User: A binder for this site on Dethiosulfovibrio CheW faces a mixed surface, where hydrophobic side chains on strands lie among charged residues, beside a short helix. How can it cover the greasy parts without stranding polar groups away from water?

The target is MGCFLKFYVGARVLALPVHEVDRIVPAVAVSPLNEPHPVVAGMINVEGEGVPLYDLRRVYREPQVEMGLDHRFILITWKDKSVALWVDGVDDVVSLSEDPVELPGSERMASMVFDDDIFALSVVSSEEIMDLAERVAR

The starting nanobody is QVQLQESGGGLVQPGGSLRLSCAASGSDFRAPNRGWYRQPPGKQREWVATIIGEDFTFYADSVKGRFAISRDNAKNTVYLQMNDLKPEDTAVYYCNAQKRGRESWGQGTQVTVSS

Backbone model:
């Protein structure tokens, strides 16, 4: 039995295990980096701690947009450090009765019933997101 | 290390209300994700509600509009307000705290909805 946070990055609908999510916060002011970074948009202040903000549109190669008031930051812990994921929005938490199946290309898919409809949902882990970010940043 | 204790269960008539509480004790760490699950008789445990941080609440479809999860950080306690209870809501209710893939569970509290 697993609960997943459904969220959007451009045209992508993704799901991240809830137990990997520390917090969700509204988009807030971002302090720019000294030098541009391929996937890190800047730093944000979370209760006095500086946290790097990863732009998931850059990570997933979606078209870039300006940060909007309806955007959200998903906070996770990666290798004992806080990082933030900039997403277009969070939707809902869903409970999946089946384990995600792995498709060619390492994308995991799950079926779920939502309002009597069946949807395919791309399931990702924080490790997969961060590994992709590192590859894109090269 | 977080220890969880549920309270507030009991016997109630259909249409009635109960408020479950989940007090957390142990380390000074505050778990960001708190939730309620239930195990109906003869069925697998199912998700009911989740609160992430302080502001983001989510509900299973079967309880939307009837149940409300909330937290009181001063008391390190999470609540489940259950209204318009139905016989289908009969279950052992468990609270849960999650951080970084680690989970803590309470021992459960019985809720029985019967005329």
């Amino acid at each position: 039995m697993g609960c997943f946070l459904k969220f959007y990055v451009g045209a992508r609908v993704l799901a991240l295990p809830v137990h990997e999510v520390d917090r969700i916060v509204p988009a807030v002011a971002v302090s720019p980096l000294n030098e541009p970074h391929p996937v890190v948009a800047g730093m944000i202040n979370v209760e006095g701690e500086g946290v790097p903000l990863y732009d998931l549109r850059r990570v997933y190669r979606e078209p870039q947009v300006e940060m909007g008031l309806d955007h959200r930051f998903i906070l996770i812990t990666w290798k004992d450090k806080s990082v933030a994921l900039w997403v277009d929005g969070v939707d809902d938490v869903v409970s999946l009765s089946e384990d995600p199946v792995e498709l060619p290309g390492s994308e995991r898919m799950a079926s779920m019933v939502f309002d009597d409809d069946i949807f395919a949902l791309s399931v990702v882990s924080s490790e997969e997101i961060m590994d992709l970010a590192e590859r894109v940043a090269r | 290390q977080v220890q969880l204790q549920e309270s507030g269960g009991g016997l109630v008539q259909p249409g009635g209300s109960l408020r479950l509480s989940c007090a957390a004790s142990g380390s000074d760490f505050r778990a960001p994700n708190r939730g309620w699950y239930r195990q109906p008789p003869g069925k697998q445990r199912e998700w009911v509600a989740t609160i992430i941080g302080e502001d983001f609440t989510f509900y299973a479809d079967s309880v939307k509009g009837r149940f409300a999860i909330s937290r009181d950080n001063a008391k390190n306690t999470v609540y489940l307000q259950m209204n318009d209870l139905k016989p289908e809501d009969t279950a052992v209710y468990y609270c849960n705290a999650q951080k970084r893939g680690r989970e803590s569970w309470g021992q459960g509290t019985q809720v029985t909805v019967s005329s």

Advisor: We can compare each mutant with the incumbent, the best design so far. All structures and binding changes reflect a prediction model's view of each interface, not measurements. Numbering runs sequentially along each chain, following no antibody scheme.

User: With R100L and G101V in CDR3, does the binder lose grip?

Advisor: Yes, its predicted grip loosens. Both original residues make backbone-to-backbone hydrogen bonds with target H19, and R100 also rests against target T77. The mutant has no reliable pose, so contacts cannot explain the loss or separate the edits.

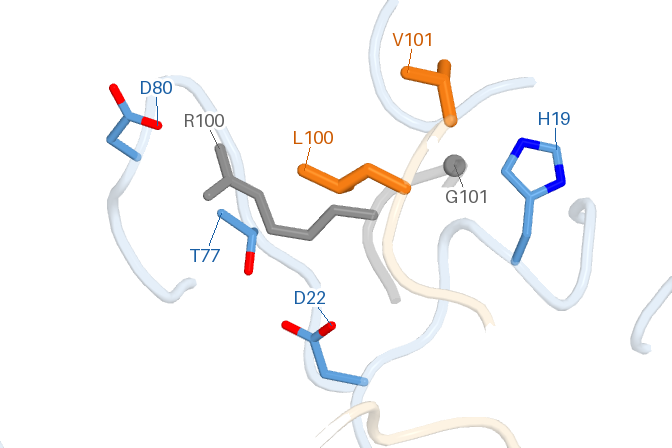
R100L and G101V near target H19, D22, T77 and D80, with old side chains gray, new ones orange and target residues blue. These views use one predicted model apiece and draw its polar contacts as dashes; the description keeps to bonds found in a majority of the models.

User: Does it bind better or worse after G101H alone?

Advisor: Neither, it is predicted to be similar. Histidine trades the backbone hydrogen bond for packing against target H19 and E20, perhaps an even exchange. The starting design stays.

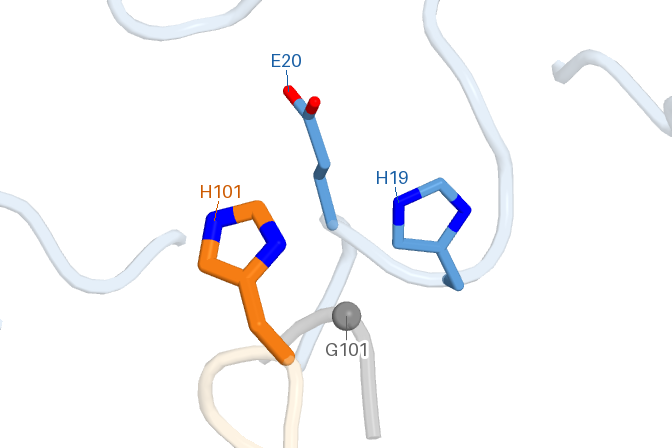
G101H beside target H19 and E20.

User: If F56L in CDR2 is paired with R100S, does binding suffer?

Advisor: Yes, predicted binding suffers. Binder F56 covers target I24, R72 and V90, while R100 touches target H19 and T77. Smaller side chains may cover less, but the mutant cannot be placed confidently, and neither edit is isolated.

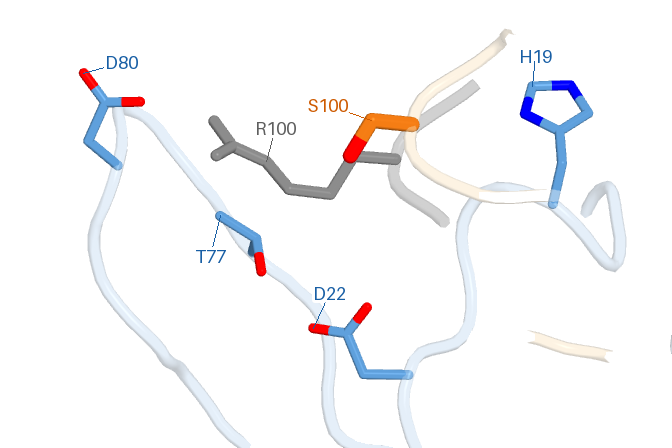
R100S near target H19, D22, T77 and D80.

User: Does I52K, in CDR2, strengthen or weaken the complex?

Advisor: It weakens the modelled complex. Isoleucine nestles against target V21, R23 and I24. No trustworthy pose emerges for lysine, but a positive charge plausibly sits poorly between hydrophobic residues and an arginine.

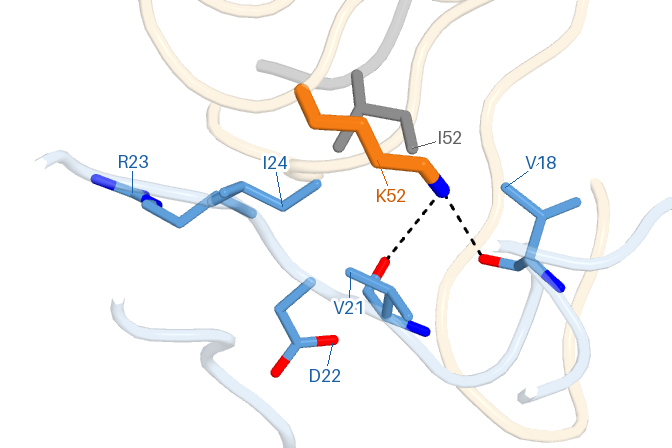
I52K among target V21, R23 and I24.

User: Is binding preserved with Q98N, in CDR3?

Advisor: Preserved and greatly improved, in the prediction, making this the incumbent. Glutamine packs against target H19 and hydrogen-bonds to its backbone; asparagine keeps only the packing. Binder E103 also reaches H19, while binder P32 eases off target D22. A side chain one carbon shorter may let the loop settle better against the helix.

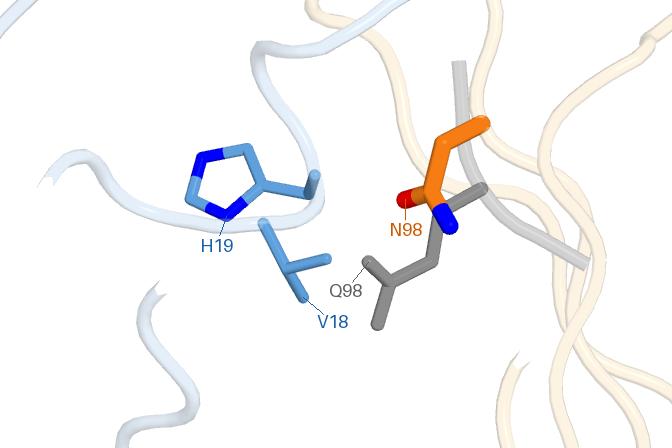
Q98N beside target V18 and H19.

User: Does adding P32Y, in CDR1, cost the binder grip?

Advisor: Yes, its computed grip loosens. Proline only grazes target D22 and R23, but tyrosine finds no lasting partner, and binder E103 loses target H19. The ring seems to add bulk for no return in this design.

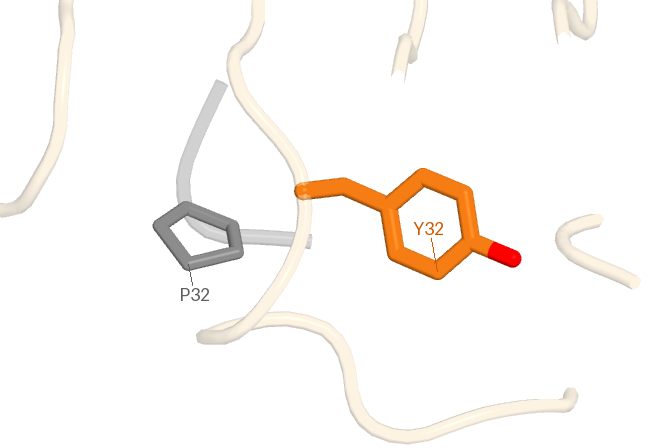
P32Y, with the old binder laid onto the new pose.

User: Is binding better or worse after N98Q with R100K?

Advisor: Far worse, the model predicts. Position 98 still touches target H19. R100 packs against target T77 and bonds through its backbone to D22, whereas lysine hydrogen-bonds to target H19, T77 and S126. Despite other gains in packing, binder I52 loses target R23 and binder E103 loses H19. Restoring glutamine is a likely cause, though lysine may contribute.

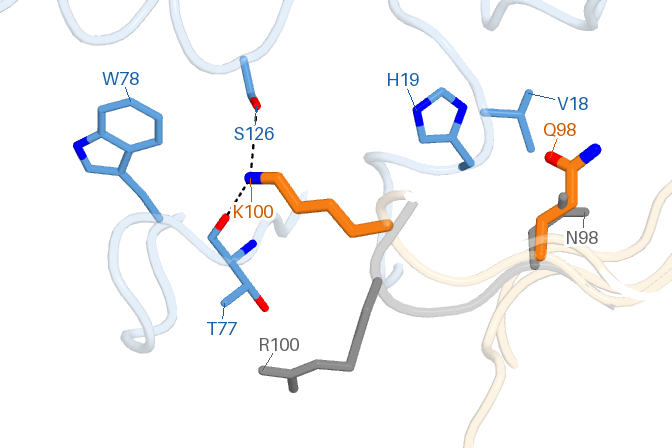
N98Q and R100K near target H19, T77 and S126, with the old binder laid onto the new pose.

User: Does binding suffer with K99L and G101L, both in CDR3?

Advisor: No, predicted binding improves, and both edits join N98 in the incumbent. The old residues merely brush the target, whereas L99 lies against target D22 and L101 against E20. Leucine may cover the carbon portions of these acidic residues, though neither edit can be credited separately.

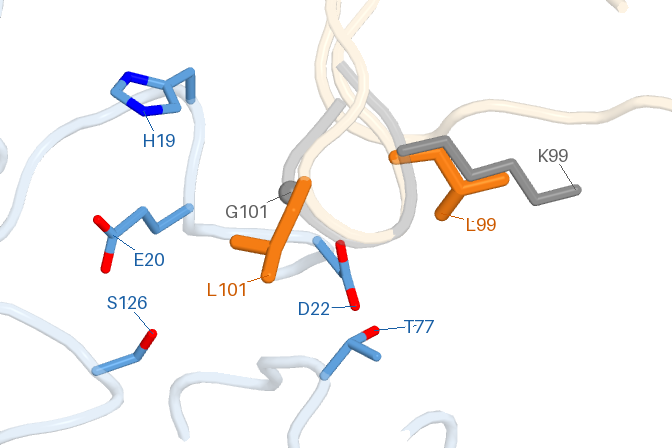
K99L and G101L near target H19, E20 and D22.

User: Do N98Q and L101R together strengthen or weaken the complex?

Advisor: They weaken it greatly in the model. Arginine keeps leucine's contact with target E20 and glutamine regains its hydrogen bond to the H19 backbone, but binder L99 loses target D22. Both mutants restoring Q98 fare badly, which points toward glutamine without clearing arginine.

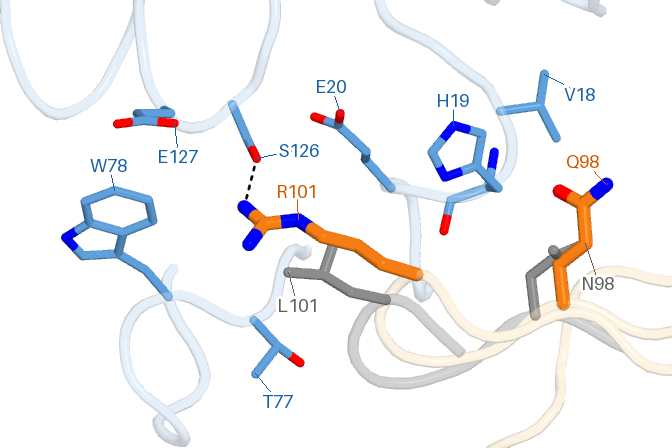
N98Q and L101R near target V18, H19 and E20.

User: Is binding preserved with I52F and F56D?

Advisor: No, predicted binding falls steeply. Position 52 keeps target V21 and I24 and exchanges R23 for V18. Binder F56 spans target I24, V25, P26, R72 and V90, of which aspartate retains only I24. Putting a small charged group on that largely hydrophobic patch probably hurts, and the bulkier F52 may too.

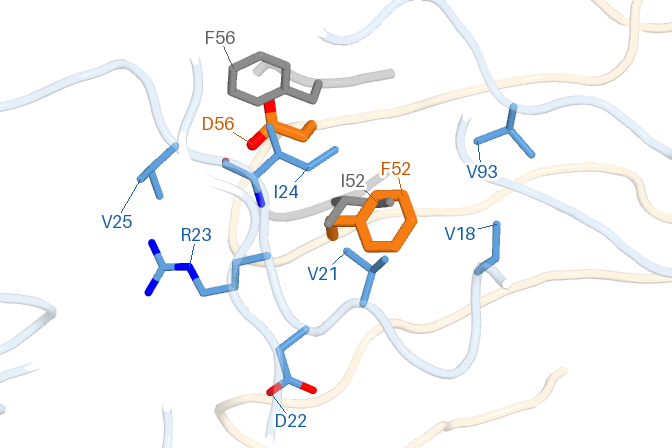
I52F and F56D near target V18, V21, R23, I24 and V25.

User: With I52P and G53Y in CDR2, does the binder lose grip?

Advisor: Yes, its modelled grip loosens sharply. Tyrosine reaches target R23 and V25, where glycine has no stable contact. However, proline keeps only target I24, giving up V21 and R23, and binder framework residue Y37 loses target C3. Lost packing or an altered loop shape could be responsible.

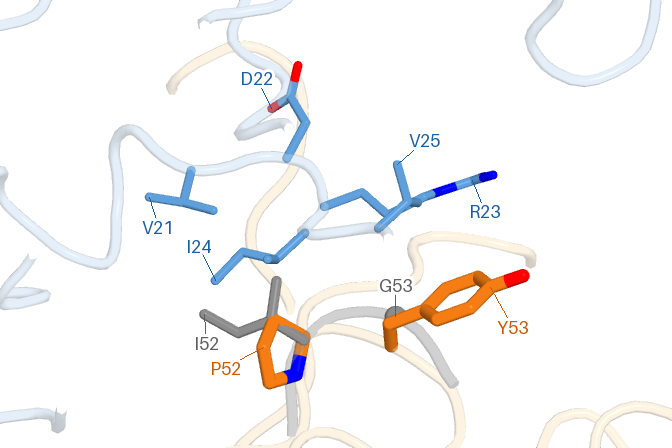
I52P and G53Y along target V21 through V25.

User: Does it bind better or worse after G53N with N98S?

Advisor: Neither, binding is expected to be similar, so the incumbent stays. N53 adds a hydrogen bond to the backbone of target I24, serine packs against target H19 as asparagine does, and binder Y37 loses target C3. This fits a preference for short side chains at 98, although the edits could offset each other.

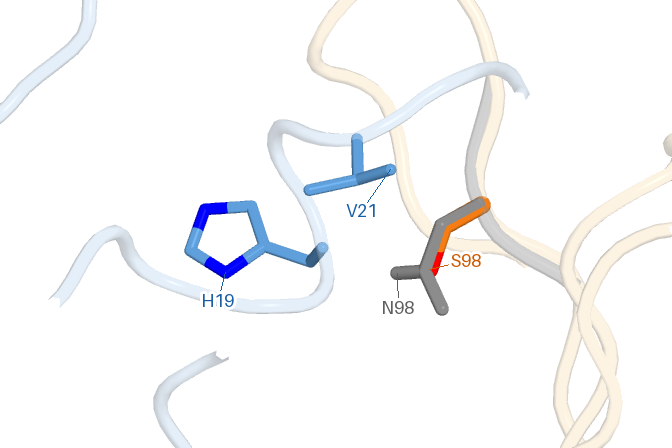
N98S beside target H19 and V21.

User: If P32Y is made on the present incumbent, does binding suffer?

Advisor: No, predicted binding actually improves, and this mutant becomes the incumbent. Proline here touches target R23; tyrosine keeps that contact and adds packing and a hydrogen bond with target E47. Binder R100 gains a bond to the backbone of target D80, while binder L99 leaves D22. Only K99L and G101L distinguish this from the earlier P32Y mutant, so they may shift the binder enough for tyrosine to find a partner.

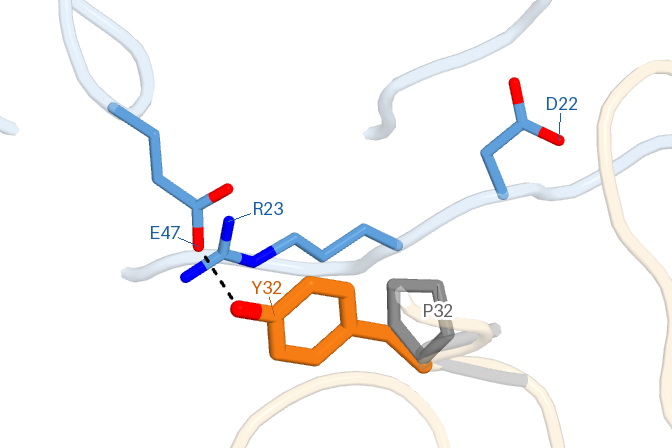
P32Y near target D22, R23 and E47.

User: Do Y32S and F56Y strengthen or weaken the complex?

Advisor: They weaken the predicted complex. Serine holds target R23 but loses E47. Y56 gains a hydrogen bond to target R72 and contact with V90, yet gives up V25 and P26, and binder F58 loses target I24. The new bond apparently cannot repay these losses, though either edit could be responsible.

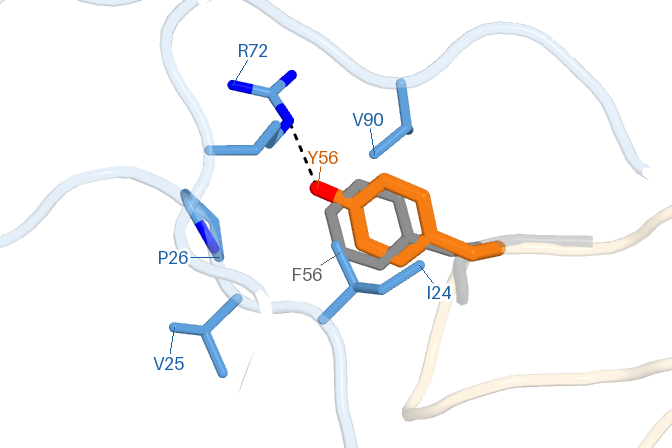
F56Y among target I24, V25, P26, R72 and V90.

User: Is binding preserved with F58H, in the framework?

Advisor: No, computed binding is greatly reduced. Phenylalanine lies across target L5, I24, D92 and V93. The smaller, more polar histidine probably suits this mostly hydrophobic surface poorly, but there is no dependable pose to confirm that.

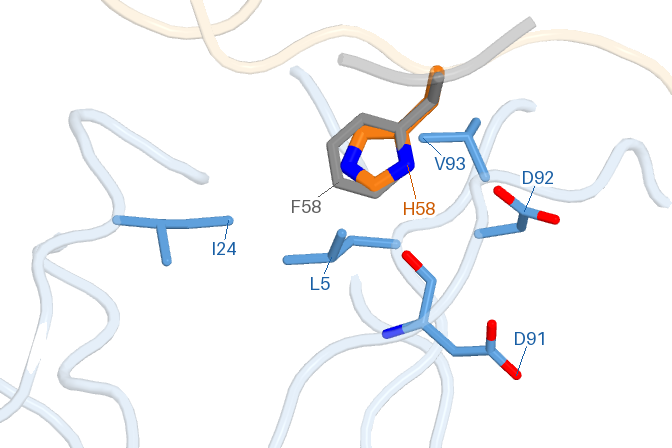
F58H near target L5, I24, D92 and V93.

User: Which design is best overall, and what does this target want?

Advisor: The best carries P32Y, Q98N, K99L and G101L. Its interface is confidently modelled, and it is predicted to bind far better than the start.

Its sequence is QVQLQESGGGLVQPGGSLRLSCAASGSDFRAYNRGWYRQPPGKQREWVATIIGEDFTFYADSVKGRFAISRDNAKNTVYLQMNDLKPEDTAVYYCNANLRLRESWGQGTQVTVSS

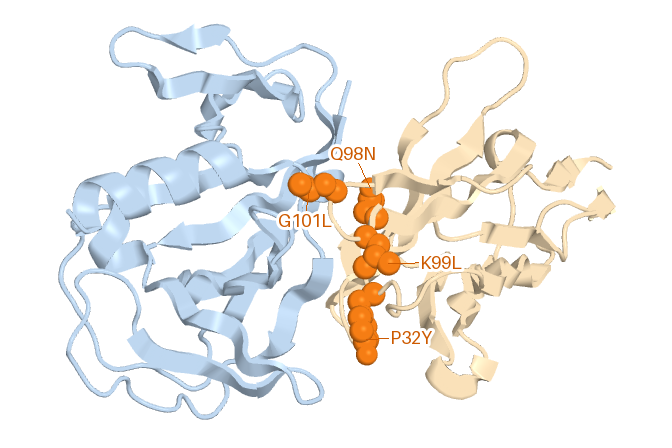
The final complex, with the target pale blue, the binder pale orange and side chains that differ from the start as orange spheres.

The predictions favor hydrophobic side chains over the target's strands: binder I52, F56 and F58 surround target I24. Unedited binder residues add support, with W47 against target C3, V93 and S95, K64 in a salt bridge with target D92, and N33 bonding to the backbone of target V18 and V21.

Near the helix, they favor a short side chain at binder 98 against target H19, and leucines at 99 and 101 as a pair. With those leucines present, tyrosine at 32 usefully reaches target E47. R100 seems worth keeping, though it is never edited alone.

They disfavor glutamine at 98, lysine at 52, histidine at 58 and, less certainly, replacing F56. An extra hydrogen bond does not by itself promise better predicted binding, and an edit that fails in one design may help once the surrounding interface changes.